Designing a minibinder against an acyl carrier protein

The target is an acyl carrier protein from Alteromonadales, one of a family of small proteins that carry growing acyl chains between enzymes.

Target sequence: MPAQQTLIEAFAVALEIEPQEVVDSLTYSEHPKWDSTAHMILVAQLEADFDVMFEIDDIIDMSSVKKAKEILTKYQPSLSFDG

The site is mostly helical, with a hydrophobic patch bordered by acidic and other polar side chains. A 66-residue minibinder meets it with helices 1 and 3 and the loop leading into helix 3.

Starting binder sequence: SPPSKEERREATLRRLGALMRLVRSYAEAGLTPEGEERLKREARERFGVKPEESLEILVAEARRLQ

Backbone model:
Amino acid sequence: MPAQQTLIEAFAVALEIEPQEVVDSLTYSEHPKWDSTAHMILVAQLEADFDVMFEIDDIIDMSSVKKAKEILTKYQPSLSFDG
Amino acid sequence: SPPSKEERREATLRRLGALMRLVRSYAEAGLTPEGEERLKREARERFGVKPEESLEILVAEARRLQ
């Protein structure tokens, strides 16, 4: 499954939003469904889907879809989200 | 042996939950400038949070929860 589709589905499931809402500017707390509970679910989902283990700093810094892509690319440099 | 995916997920949830409880405790106490610095110190010492920008994100979350 392409990395972008995997990321979109992880966000949609964790936040209980439509896939079309998962855009780079989607931001923690500004979207009412991205609260602290959903953030914990999202982080765990991304770790499982991408088989990574985020450091605490990265979990804290993951405040938008754009940041999530940047952080994931740090852990897996071959990822492409332009697909 | 390395931890399973489920063990890693459980550990992540536990760590994040503990950090968010710390942040909430500072919000509930009424966040003063001294409280902000203490929150940063605890996040640094207990959770290994390193960048100042990450520490500022935690303080901002405590402010939001007040």
């Amino acid at each position: 499954m392409p990395a972008q589709q995997t990321l979109i589905e992880a966000f949609a499931v964790a936040l209980e939003i439509e896939p079309q809402e998962v855009v780079d500017s989607l931001t923690y707390s500004e979207h009412p469904k991205w609260d602290s509970t959903a953030h914990m679910i999202l982080v765990a989902q991304l770790e499982a889907d991408f088989d990574v283990m985020f450091e605490i700093d990265d979990i804290i810094d993951m405040s938008s879809v754009k940041k999530a892509k940047e952080i994931l690319t740090k852990y897996q440099p071959s990822l492409s989200f332009d697909g | 042996s390395p931890p399973s995916k489920e063990e890693r997920r459980e550990a992540t949830l536990r760590r994040l939950g503990a950090l968010m409880r710390l942040v909430r405790s500072y919000a509930e106490a009424g966040l003063t400038p001294e409280g902000e610095e203490r929150l940063k110190r605890e996040a640094r010492e207990r959770f290994g949070v390193k960048p100042e920008e990450s520490l500022e994100i935690l303080v901002a979350e405590a402010r939001r929860l007040q």

Every structure here is computed, and every binding outcome is inferred from those structures rather than measured. Each variant is compared with the parent sequence, meaning the best design so far, and its replacements carry forward only where stated. Residues belong to the binder unless identified as the target's.

1. What happens when R24G in helix 1 is paired with I57F in helix 3? Predicted affinity decreases sharply. In the parent sequence, Arg24 grazes target Ser36 and Ile57 rests on target Ile60, but the variant cannot be placed reliably. Glycine may loosen the helix, or phenylalanine may crowd the interface; the two effects cannot be separated.

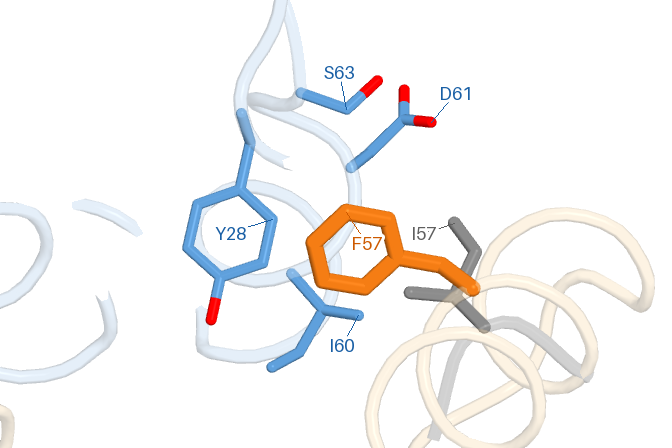
I57F beside target Tyr28, Ile60, Asp61 and Ser63, with the old side chain gray, the new one orange and target residues blue. Only one of the repeated predictions is pictured each time, with dashes for its possible hydrogen bonds; the description keeps to bonds found in a majority of the models.

2. How does R9S in helix 1 fare? It gives a poorer predicted binder. Arg9 lies against target Ala44, whereas Ser9 hydrogen-bonds to target Glu47. Val49 also loses target Ile56, and Arg64 moves its hydrogen bond from target Ser29 to target Tyr28. Arginine's reach and positive charge may suit this acidic neighborhood better.

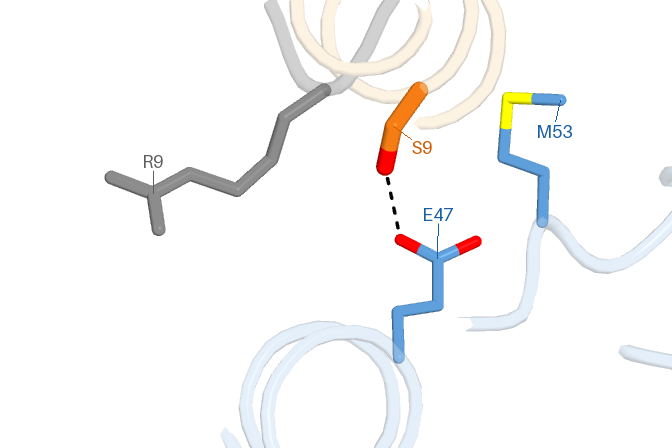
R9S with target Glu47 and Met53, the old binder overlaid on the new pose.

3. What do L16Q and E61M do together? The variant is expected to be a much weaker binder. Leu16 normally nestles against target Met40 and Ile59, while Glu61 touches and hydrogen-bonds to target Tyr28. With both replaced, no dependable pose emerges. A polar amide on the hydrophobic patch could be responsible, as could removing the tyrosine's hydrogen-bond partner.

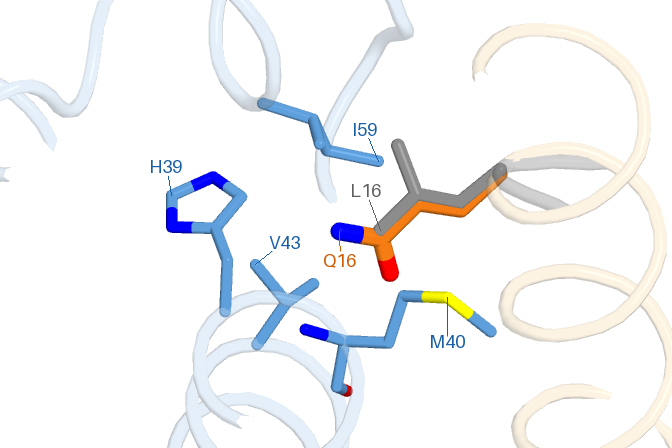
L16Q overlaid on the parent pose, near target His39, Met40, Val43 and Ile59.

4. What comes of combining R9D with R64N? The result is a large predicted loss. The parent's Arg9 meets target Ala44 and its Arg64 hydrogen-bonds to target Ser29, while the variant's placement is uncertain. Removing two positive charges and adding a negative one plausibly disfavors an acidic target, though neither replacement can be blamed alone.

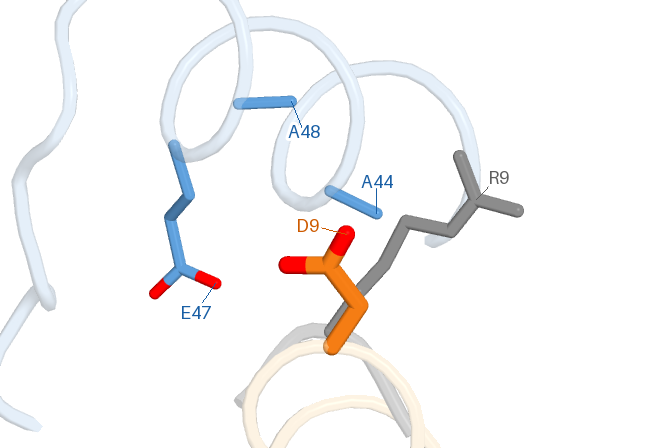
R9D overlaid on the parent pose, near target Ala44, Glu47 and Ala48.

5. How does the loop respond to V49T? By the model, this variant is far less likely to bind. Val49 sits against target Ile56 and Ile60, but Thr49 makes no lasting contact. Lys50 trades its backbone hydrogen bond to target Asp57 for a salt bridge, and Pro51 and Ile57 lose their packing. Since threonine and valine are similar in size, polarity is the likely problem.

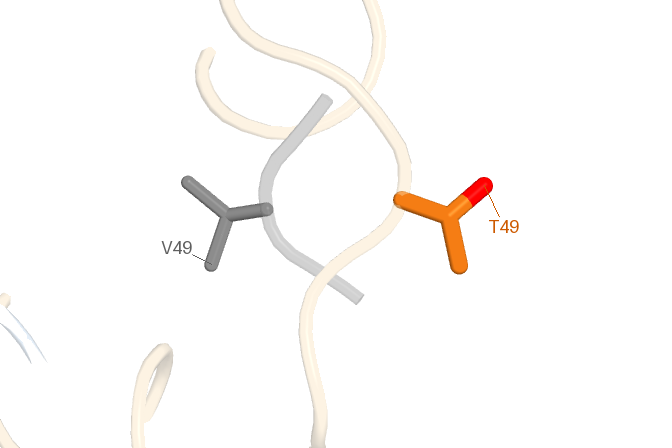
V49T with the old binder overlaid on the new pose and no target residue near enough to draw.

6. What about R9Q together with V49I? Predicted affinity decreases. Ile49 keeps valine's contacts with target Ile56 and Ile60. Gln9 leans on target Glu47 where arginine meets target Ala44, and Lys5 now touches target Asp51. Losing Arg9 may be the cost, as with R9S, but the bulkier Ile49 could also contribute.

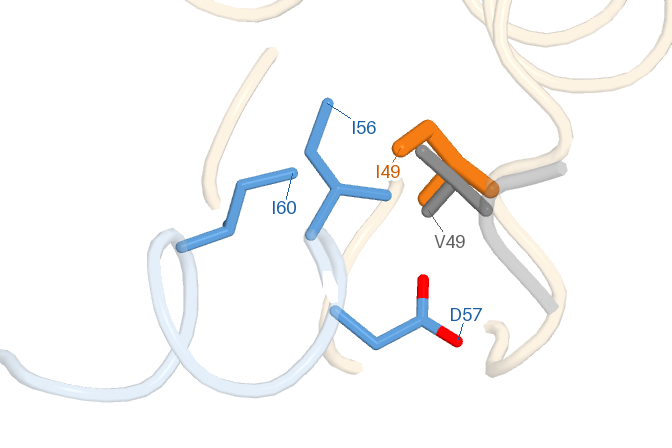
V49I with target Ile56, Asp57 and Ile60.

7. What does R64Q do near the end of helix 3? It is expected to make a weaker binder. Arg64 touches and hydrogen-bonds to target Ser29, whereas Gln64 finds no steady partner. Leu13, Val49 and Glu61 lose some packing too, suggesting that the long, charged arginine helps seat the wider interface.

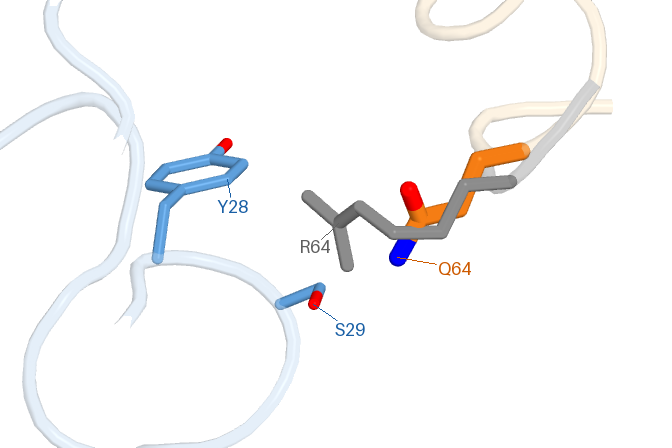
R64Q with target Tyr28 and Ser29.

8. How do R8V and V49P fare as a pair? They give a much poorer predicted binder. In the parent, Arg8 forms a salt bridge with target Asp51 and lies along target Met53, while Val49 covers target Ile56 and Ile60. The variant has no convincing bound arrangement. Either the missing charge or proline's constraint on the loop might explain this.

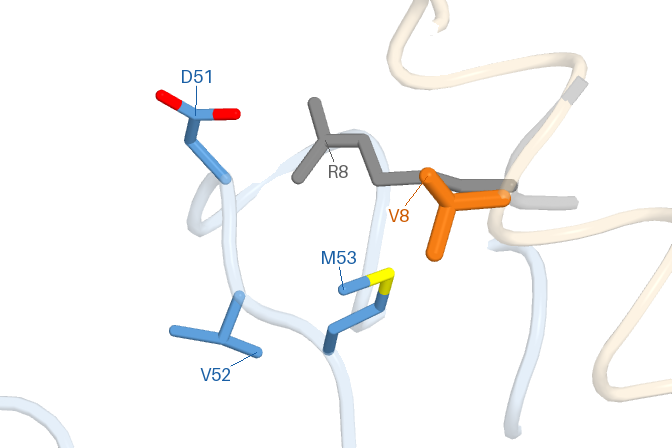
R8V overlaid on the parent pose, near target Asp51, Val52 and Met53.

9. What follows from L19F and M20D, neighbors in helix 1? Predicted affinity increases greatly, and both join the parent sequence. Phe19 contacts target Ile56 and Ile60, as leucine does. Where Met20 only brushes target Ser36, Asp20 hydrogen-bonds to it and rests against target Met40. Thr12 also takes over from Arg9 at target Ala44. A carboxylate suits a serine hydroxyl, making Asp20 a plausible contributor, but its effect is not isolated.

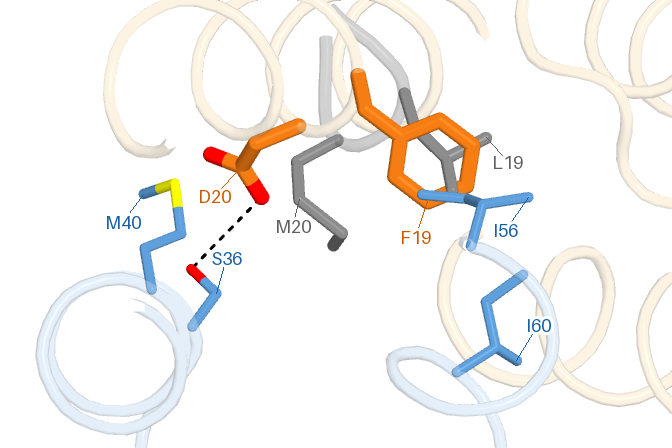
L19F and M20D with target Ser36, Met40, Ile56 and Ile60.

10. What is the effect of E45R in helix 2? It brings a predicted loss. Neither Glu45 nor Arg45 holds a contact with the target, and the only interface change is that Arg9 regains target Ala44. The contacts do not explain this result.

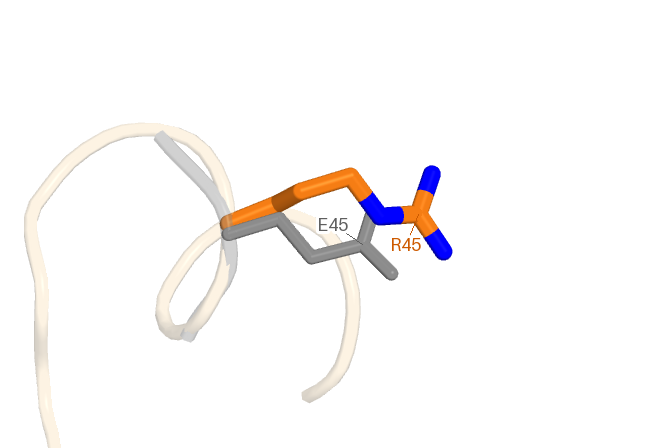
E45R, with no target residue near enough to draw.

11. How does R15L in helix 1 compare? Predicted affinity is about the same. In this parent, Arg15 only skims target Phe54, Ile56 and Ile59, and Leu15 has no persistent contact. There is apparently little here to lose.

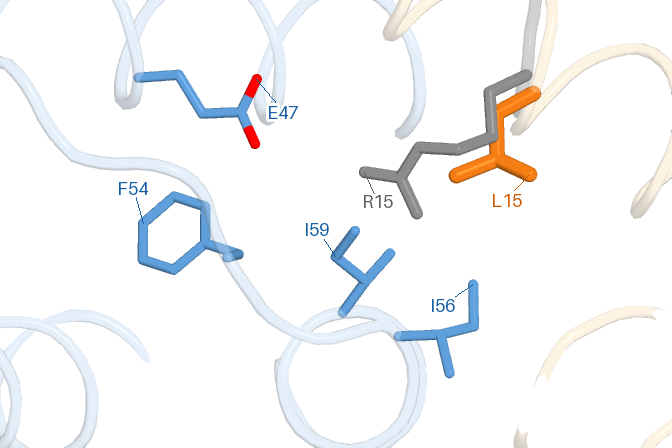
R15L with target Glu47, Phe54, Ile56 and Ile59.

12. What happens with F19M plus R63Y? The variant is a better predicted binder and becomes the parent sequence. Met19 keeps phenylalanine's partners, target Ile56 and Ile60, while position 63 in helix 3 has no stable target contact before or after. Flexible methionine may fit the isoleucines more comfortably, but the contacts do not reveal which replacement helps.

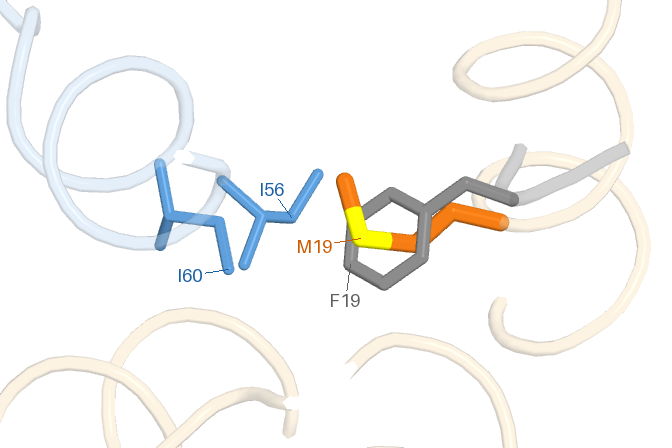
F19M with target Ile56 and Ile60.

13. What if M19L and D20M restore the starting residues at those positions? A large predicted loss follows. Leu19 still meets target Ile56 and Ile60, but Met20 loses aspartate's hold on target Ser36 and Met40. Lys5 replaces Arg8 in the salt bridge to target Asp51, and Thr12 loses both target Ala44 and its hydrogen bond to target Glu47. This again suggests a role for Asp20, though position 19 changes too.

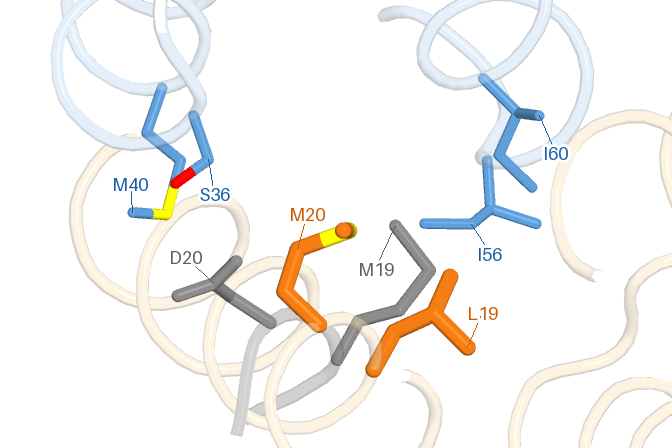
M19L and D20M with target Ser36, Met40, Ile56 and Ile60.

14. Where does R24Q leave the design? It is far less likely to bind, by the model. In the current parent, Arg24 hydrogen-bonds to target Ser36, which Gln24 scarcely reaches. Asp20 loses target Met40, Arg64 loses its hydrogen bond to target Ser29, and Arg9 replaces Thr12 at target Ala44. Arginine's length may let it secure this edge alongside Asp20, one helical turn away.

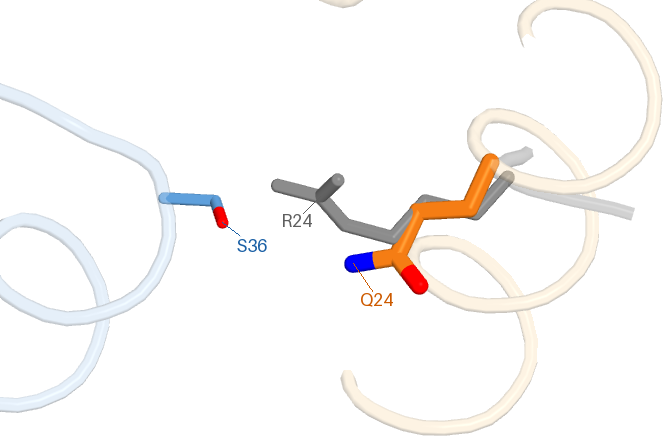
R24Q with target Ser36.

15. What does K50Q change in the loop? Predicted affinity holds roughly steady. Lys50 and Gln50 make the same backbone hydrogen bond to target Asp57, which probably explains why the side chain can be exchanged.

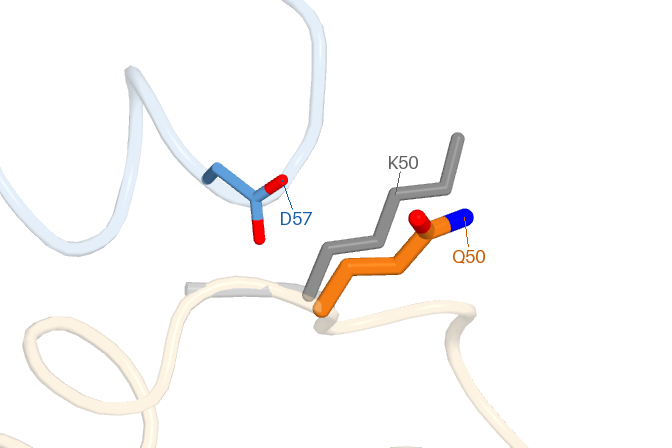
K50Q with target Asp57.

16. How does helix 3 take R64L? The variant is expected to be a much weaker binder. Leu64 loses arginine's packing and hydrogen bond with target Ser29. New contacts along helix 1, from Lys5, Arg9 and Arg15 to target Ala48, Ala44 and Glu47 respectively, do not compensate. Together with R64Q, this suggests that the position favors a long, positively charged hydrogen-bond donor.

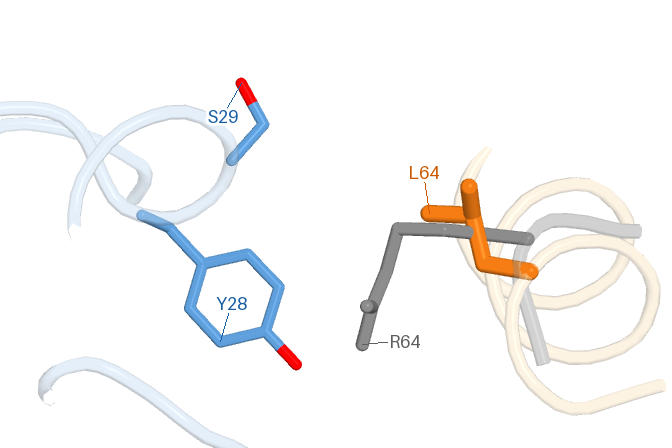
R64L with target Tyr28 and Ser29.

17. What results from P51S in the loop? It yields a predicted gain and is carried forward. Pro51 simply rests on target Asp57, whereas Ser51 hydrogen-bonds to it through both backbone and side chain. Ser54 also gains packing and a hydrogen bond there, although Thr12 loses its packing against target Glu47. Serine supplies a backbone NH and a hydroxyl that proline lacks, and these donors likely suit the carboxylate.

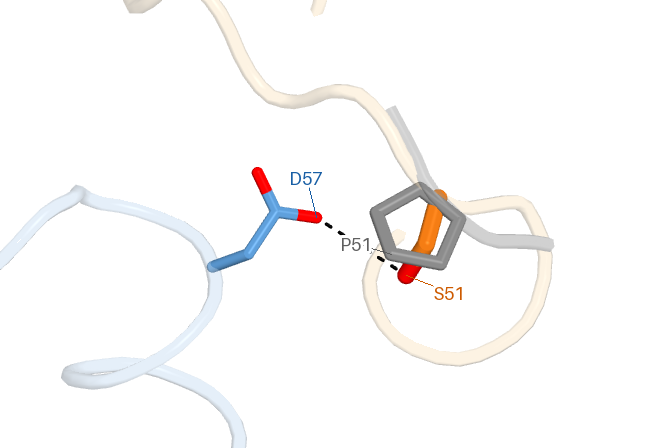
P51S with target Asp57.

18. What difference does R15H make in helix 1? The variant is about as likely to bind, by the model. Arg15 now lies against target Ile56, and His15 keeps no regular contact. As with R15L, the position appears to contribute little.

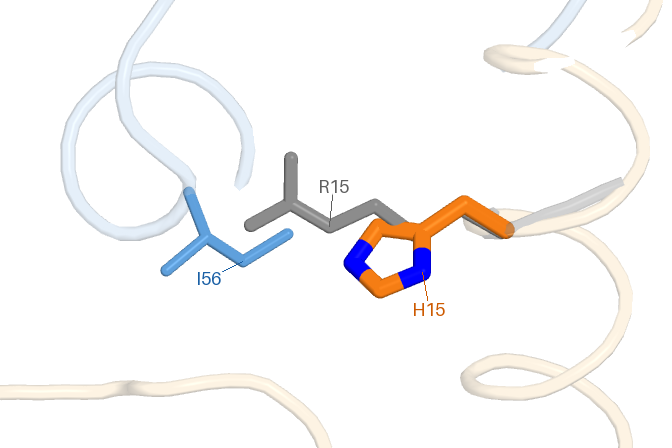
R15H with target Ile56.

The best design overall is variant 17, a far better predicted binder than the start, with a confidently modelled interface. Relative to the starting sequence, it carries L19M, M20D, P51S and R63Y.

Final binder sequence: SPPSKEERREATLRRLGAMDRLVRSYAEAGLTPEGEERLKREARERFGVKSEESLEILVAEAYRLQ

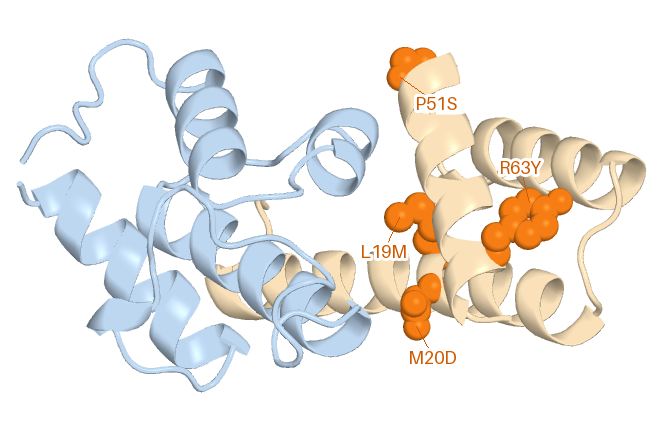
The whole final complex, with the target pale blue, the binder pale orange and the side chains that differ from the start as orange spheres.

What does this target want from a binder? The predictions favor a hydrophobic center, with Leu13 and Leu16 around target Met40, Met19 and Val49 on target Ile56 and Ile60, and Ile57 and Leu58 also against target Ile60. Around it they favor matched polar groups: Asp20 and Arg24 at target Ser36, small donors Ser51 and Ser54 at target Asp57, and the long Arg64 at target Ser29. Arg8, Thr12 and Glu61 complete the modelled rim at target Asp51, Glu47 and Tyr28 respectively.

Single replacements give the clearest support to Arg9, Arg24, Val49, Ser51 and Arg64, while positions 15 and 50 tolerate those tried. The predictions argue against a polar side chain at position 49 and against shorter, uncharged substitutes for the arginines at 9, 24 and 64. They also caution against adding positive charge merely because the target is acidic, since E45R lowers predicted affinity.